Side-chain substitutions in a nanobody against holo-[acyl-carrier-protein] synthase

The target is holo-[acyl-carrier-protein] synthase from the Terrabacteria group.

Target sequence: MIYGIGIDITNIDRFKALHNPTSFIKKVLTDKEQAELAGKSGQRAYEFLAGHFSVKESYSKAYGTGLGKKLNFQDIEVEYDDNGRPVISNHPFAGVAHVSISHSKHHVVTQVILEGD

Starting nanobody, numbered sequentially rather than by an antibody scheme: DVQLVESGGGLVQAGGSLRLSCAASGFTFSSASMYWGRQAPGKGREWVSFISSSGSSTAYASSVKGRFTISRDNAKNTLYLQMNNLKPEDTALYYCAKINEDWDLQGLPSWGQGTQVTVSS

Structure prediction before any mutation:
Amino acid sequence: MIYGIGIDITNIDRFKALHNPTSFIKKVLTDKEQAELAGKSGQRAYEFLAGHFSVKESYSKAYGTGLGKKLNFQDIEVEYDDNGRPVISNHPFAGVAHVSISHSKHHVVTQVILEGD
Amino acid sequence: DVQLVESGGGLVQAGGSLRLSCAASGFTFSSASMYWGRQAPGKGREWVSFISSSGSSTAYASSVKGRFTISRDNAKNTLYLQMNNLKPEDTALYYCAKINEDWDLQGLPSWGQGTQVTVSS
């Protein structure tokens, strides 16, 4: 049974102009995700950051709370499986979180579906 | 000042094993999440494996999963990478790092010397 659906579109180029990238990255990415980011640079790093930010926004919309005091970026962790597909490996919803990510040159679009019993 | 010294690299035949060590000083090792990265000749940087500060959570790049095992000894301030069933594609300079405290998405942080792993076919 579908509990909620969230979609997000995020402009990748906004991450090129971050005033304080360190503060933003530490807020948005878990330590594990930061380790993955450290192996990337340039456009690939911006796409990675934008994609993870967008997934967590989509998750918050599907969860129904938005991101803030009730649901933190750090409560949501994204991994990639052996085929390079995104998986939400840690999250607070007591069910399955499905995720998809699509990129263009300038935007990332993500969708999260929370599926309960 | 933070110091991370990698060792245990070398030349090994395909199918062989190596164990890398990373001696840490200048920070509270037991409070830091750590990772291994590598850089092959002519290639970009690649993360290899992650371990949380307590060692309770680990993760691996898909290219090494099932063959490499990260571990830590917080009493000895040492990080380890056990590498089994090595392949020529694993040839790279291996480095350890703590989670970056100062991000620069345009440039990459400078890694130390690392330890060279060369896998012959």

Every statement about binding here, like every structure, comes from prediction rather than measurement.

The first candidate carries Y35V in the binder's CDR1, and the modelled interface deteriorates relative to the starting design, our initial baseline. The tyrosine lies against target A35 and A38, whereas the valine variant has no reliable placement. Such small helix residues probably need a long side chain to reach them.

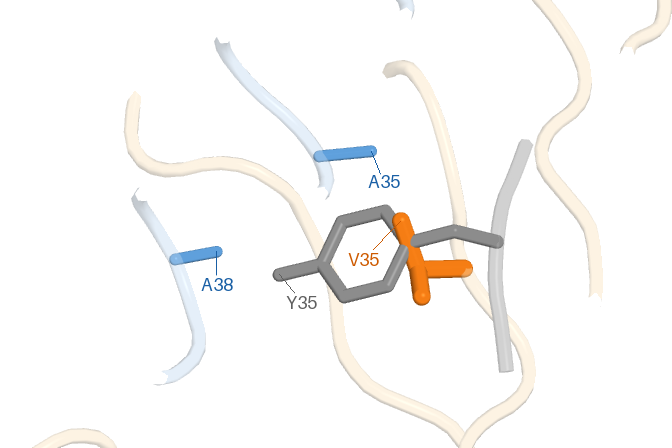
Y35V beside target A35 and A38, with the old side chain gray, the new one orange and target residues blue. The close-ups each come from a single predicted structure, whose polar contacts are dashed; only those that persist from model to model count as bonds in the text.

E101Y, in CDR3, is predicted to bind far more weakly. The glutamate only grazes target T22 and K26, yet with tyrosine the binder finds no convincing pose. These light contacts explain little, though a lost attraction to the positive K26 may contribute.

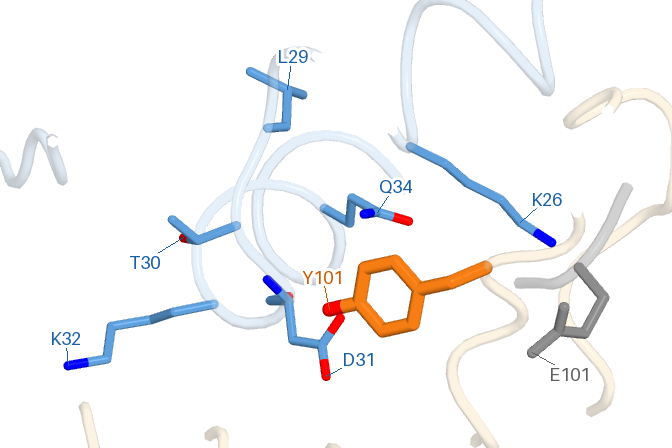
E101Y overlaid on the baseline pose, with target K26, L29, T30, D31, K32 and Q34.

With Q106V, also in CDR3, the modelled interface deteriorates sharply. Glutamine rests against target Y46 and hydrogen-bonds to it. Valine is shorter and has no polar side-chain group, which may be why this candidate cannot be placed with confidence.

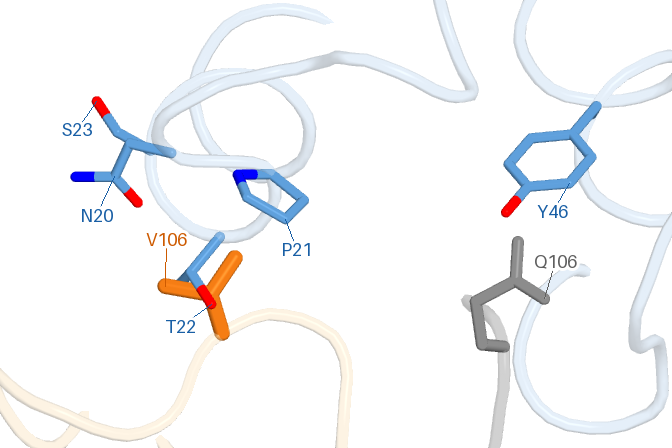
Q106V overlaid on the baseline pose, with target N20 to S23 and Y46.

The CDR3 substitution W103M gives much weaker predicted binding. Tryptophan covers target T22, I25, Q34, L37 and A38, with a hydrogen bond to Q34 and a backbone hydrogen bond to T22. The methionine variant has no dependable pose, suggesting that a flexible hydrophobic chain cannot replace the broad ring.

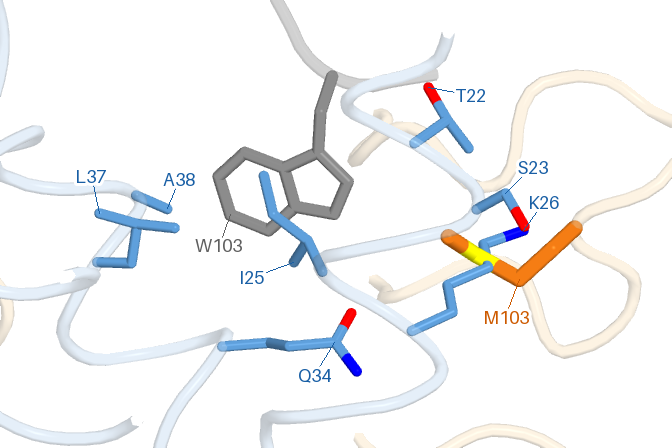
W103M overlaid on the baseline pose, with target residues including T22, I25, Q34, L37 and A38.

Nearby in the loop, L105F makes the modelled interface deteriorate severely. Leucine fits against target I25, L37 and Y46 while its backbone hydrogen-bonds to that of G42. Phenylalanine leaves the placement uncertain, perhaps because its ring is too bulky for this space.

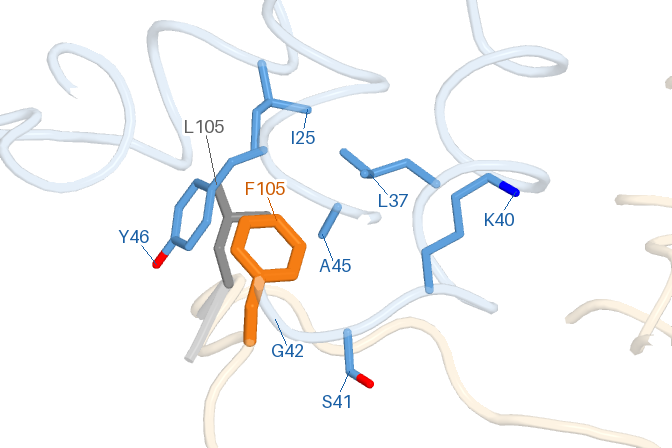
L105F among target residues including I25, L37, G42 and Y46.

L108Y, further along CDR3, is predicted to bind much more weakly. Leucine leans on S41 in a target loop, and no trustworthy complex emerges with tyrosine. A rigid ring may be hard to accommodate there.

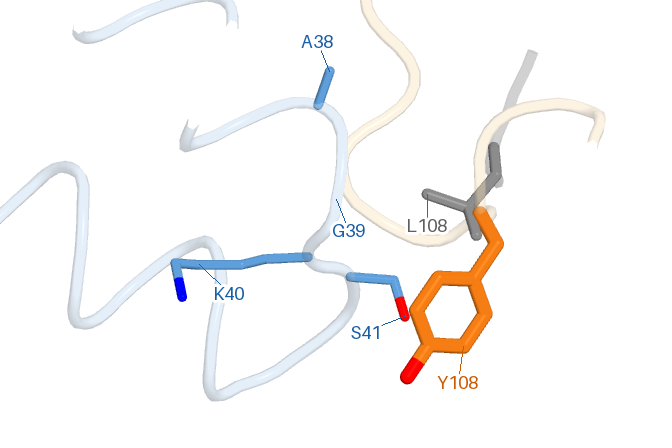
L108Y beside target A38, G39, K40 and S41.

With D102F in CDR3, the modelled interface improves, and this candidate becomes the baseline. Both side chains merely brush target T22, while binder framework residue W47 gains contact with target A35. The local contacts do not explain the gain, which may reflect a shift in how the binder sits.

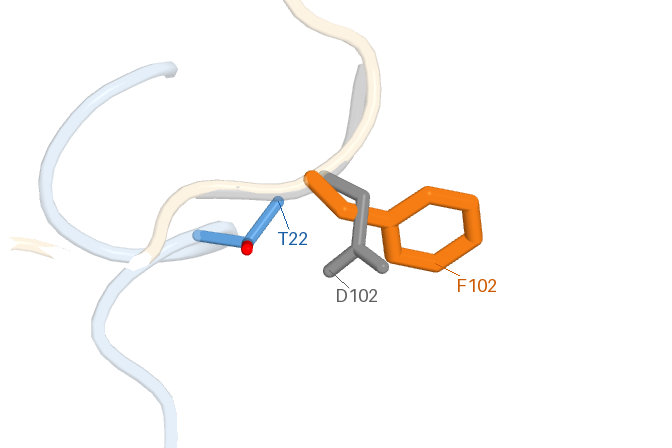
D102F beside target T22.

Adding F50V in CDR2 greatly weakens predicted binding. The phenylalanine lies against target D31 and K32, and the valine variant does not settle into a clear pose. Charged residues also offer carbon surfaces for packing, which valine is probably too short to cover.

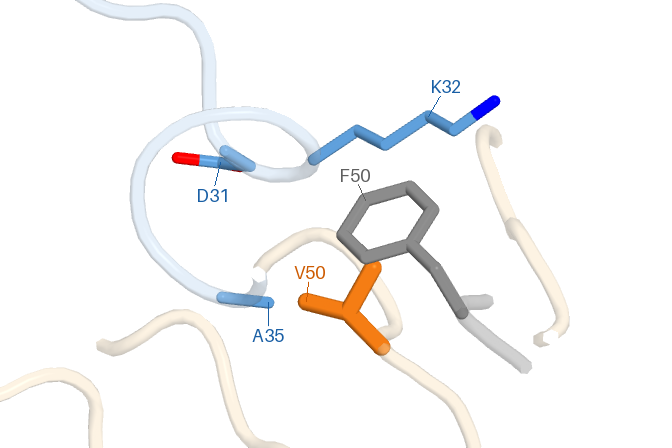
F50V beside target D31, K32 and A35.

The next candidate, L108V, is predicted to bind far more weakly than the baseline. Leucine contacts target S41, but valine yields no reliable arrangement. Since both tyrosine and the smaller valine fare poorly, shape seems to matter beyond hydrophobicity.

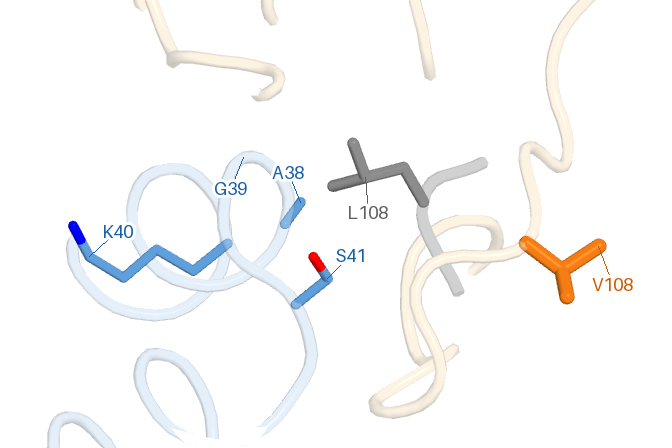
L108V beside target A38, G39, K40 and S41.

I99L, in CDR3, leaves predicted binding essentially unchanged and is not kept. Leucine meets target D31, Q34 and A35 just as isoleucine does, although binder S33 loses its hydrogen bond and packing with D31. This patch of helix appears to accept either isomer.

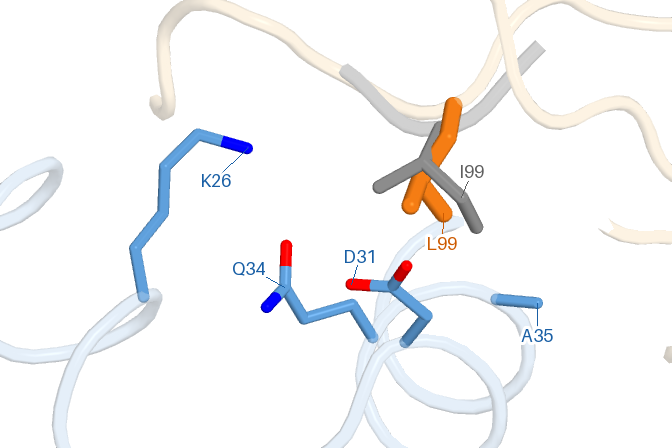
I99L beside target K26, D31, Q34 and A35.

With L108T, the modelled interface deteriorates markedly. Threonine could in principle hydrogen-bond to target S41, which leucine contacts, but no credible pose results. Like valine, it is short and branches near the backbone, so it may lack the necessary reach.

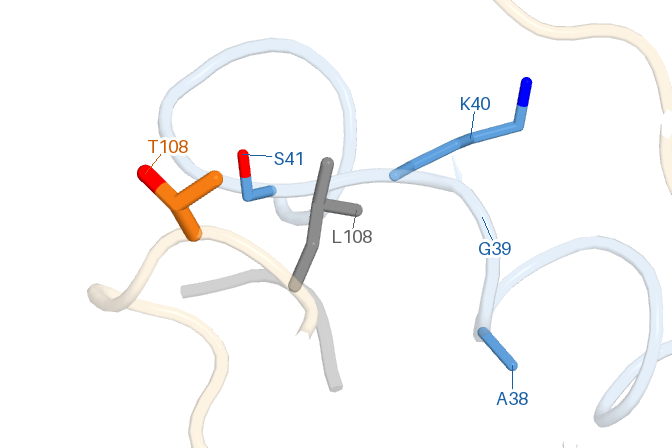
L108T beside target A38, G39, K40 and S41.

Q106E is predicted to bind more tightly and joins D102F in the baseline. In the D102F design, the glutamine only skims target S41, G42 and Y46. Glutamate restores the hydrogen bond and packing with Y46 seen at the start. Unlike valine it keeps glutamine's length, and its carboxylate is plausibly a better acceptor for the tyrosine hydroxyl.

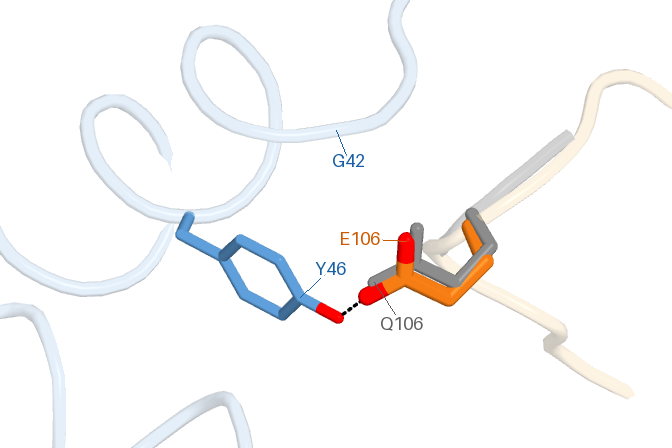
Q106E beside target G42 and Y46.

On this baseline, W103S causes the modelled interface to deteriorate steeply. Tryptophan still spans target T22, I25, Q34, L37 and A38, whereas the serine variant cannot be positioned reliably. Together with methionine, this suggests that neither polarity nor hydrophobicity alone replaces the indole ring.

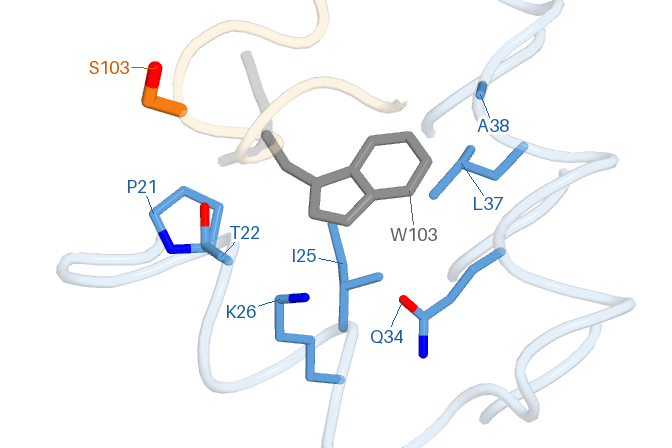
W103S among target residues including T22, I25, Q34, L37 and A38.

P109R, late in CDR3, is predicted to bind far more weakly. Proline makes only glancing contact with target A38. Arginine finds no lasting partner, and neighbouring binder L108 loses the packing it now has against target G39, K40 and S41. The proline probably helps hold that leucine in place.

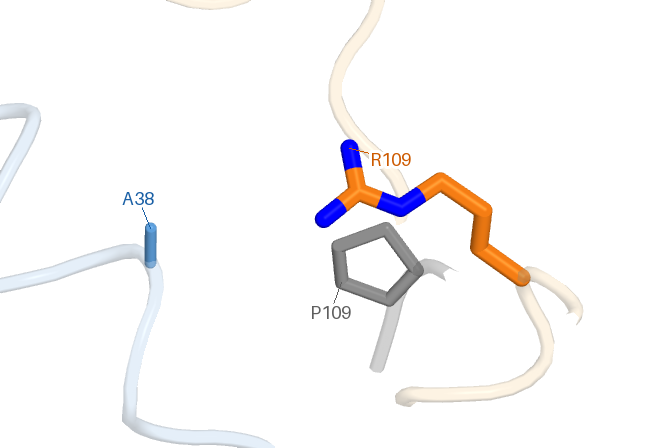
P109R beside target A38.

For E101K, predicted binding is much weaker. Glutamate remains at the fringe of target T22 and K26, and lysine gives no well-defined complex. Both lysine and tyrosine remove a negative charge near K26, which fits an electrostatic role without proving one.

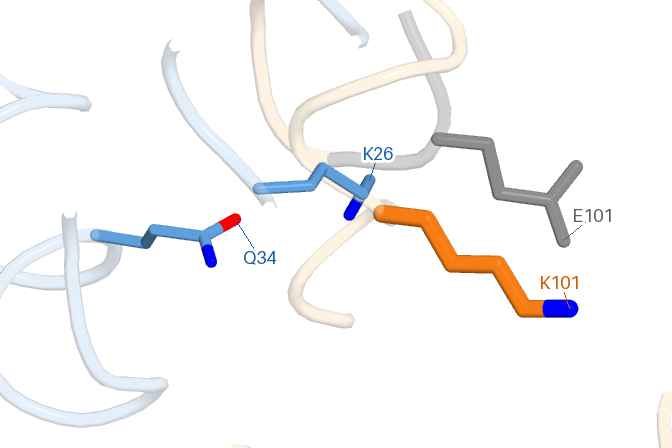
E101K overlaid on the baseline pose, with target K26 and Q34.

G107K, in CDR3, improves the modelled interface and is carried forward with D102F+Q106E. Lysine, like glycine before it, scarcely reaches target S41, so the contacts offer no explanation. Reduced loop flexibility on replacing glycine is one possibility.

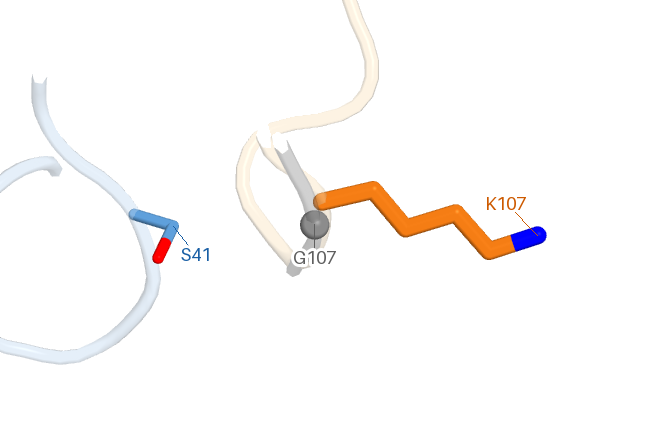
G107K beside target S41.

N100P, also in CDR3, is predicted to bind more tightly and is retained. Proline preserves the backbone hydrogen bond to target K26 and adds packing against target A38. Elsewhere, binder F50 regains contact with target A35, and binder W103 recovers its hydrogen bond to target Q34, both seen in earlier baselines. The proline ring may steady a loop shape that suits these helices.

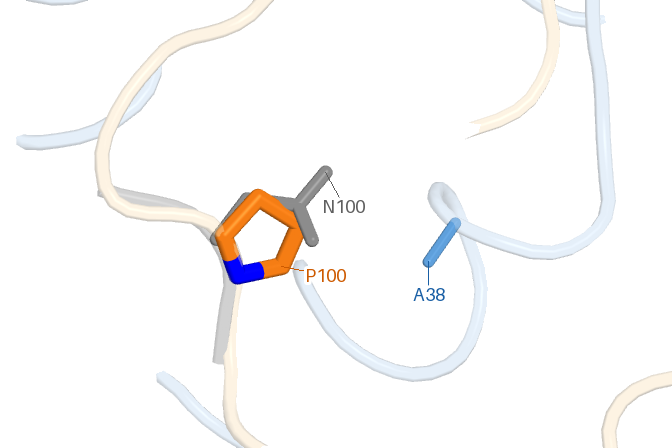
N100P beside target A38.

The best design overall carries N100P+D102F+Q106E+G107K and is predicted, with a confidently modelled interface, to bind far more tightly than the start.

Final sequence: DVQLVESGGGLVQAGGSLRLSCAASGFTFSSASMYWGRQAPGKGREWVSFISSSGSSTAYASSVKGRFTISRDNAKNTLYLQMNNLKPEDTALYYCAKIPEFWDLEKLPSWGQGTQVTVSS

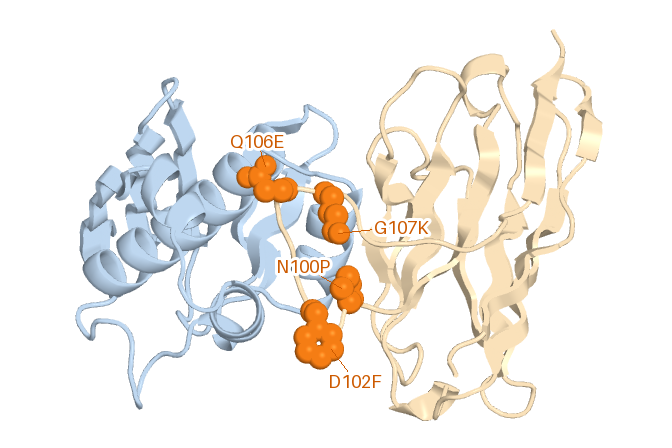
The whole final complex, with the target pale blue, the binder pale orange and side chains that differ from the start as orange spheres.

For this target, the predictions favor a CDR3 that presents closely fitted hydrophobic side chains to the helices and the adjoining loop. Binder W103 supplies a broad ring over target T22, I25, Q34, L37 and A38. Leucine suits binder position 105, against target I25, L37, A45 and Y46, and position 108, against target G39 to S41. Position 99 takes isoleucine or leucine. Outside CDR3, the binder's aromatic Y35 and F50 cover the target helix between D31 and A38. Binder S33, W47 and A59 also contact that helix, though alternatives there are untested.

The predictions also favor glutamate at binder position 106, to pair with target Y46, and at 101, near target K26. Prolines at 100 and 109 probably support the loop's shape, while F102 and K107 help for reasons their contacts leave unclear. The changes to avoid, by the same predictions, are shrinking the aromatics at 35, 50 and 103, putting rings at 105 or 108, using short branched residues at 106 or 108, and giving up the charge at 101 or the proline at 109.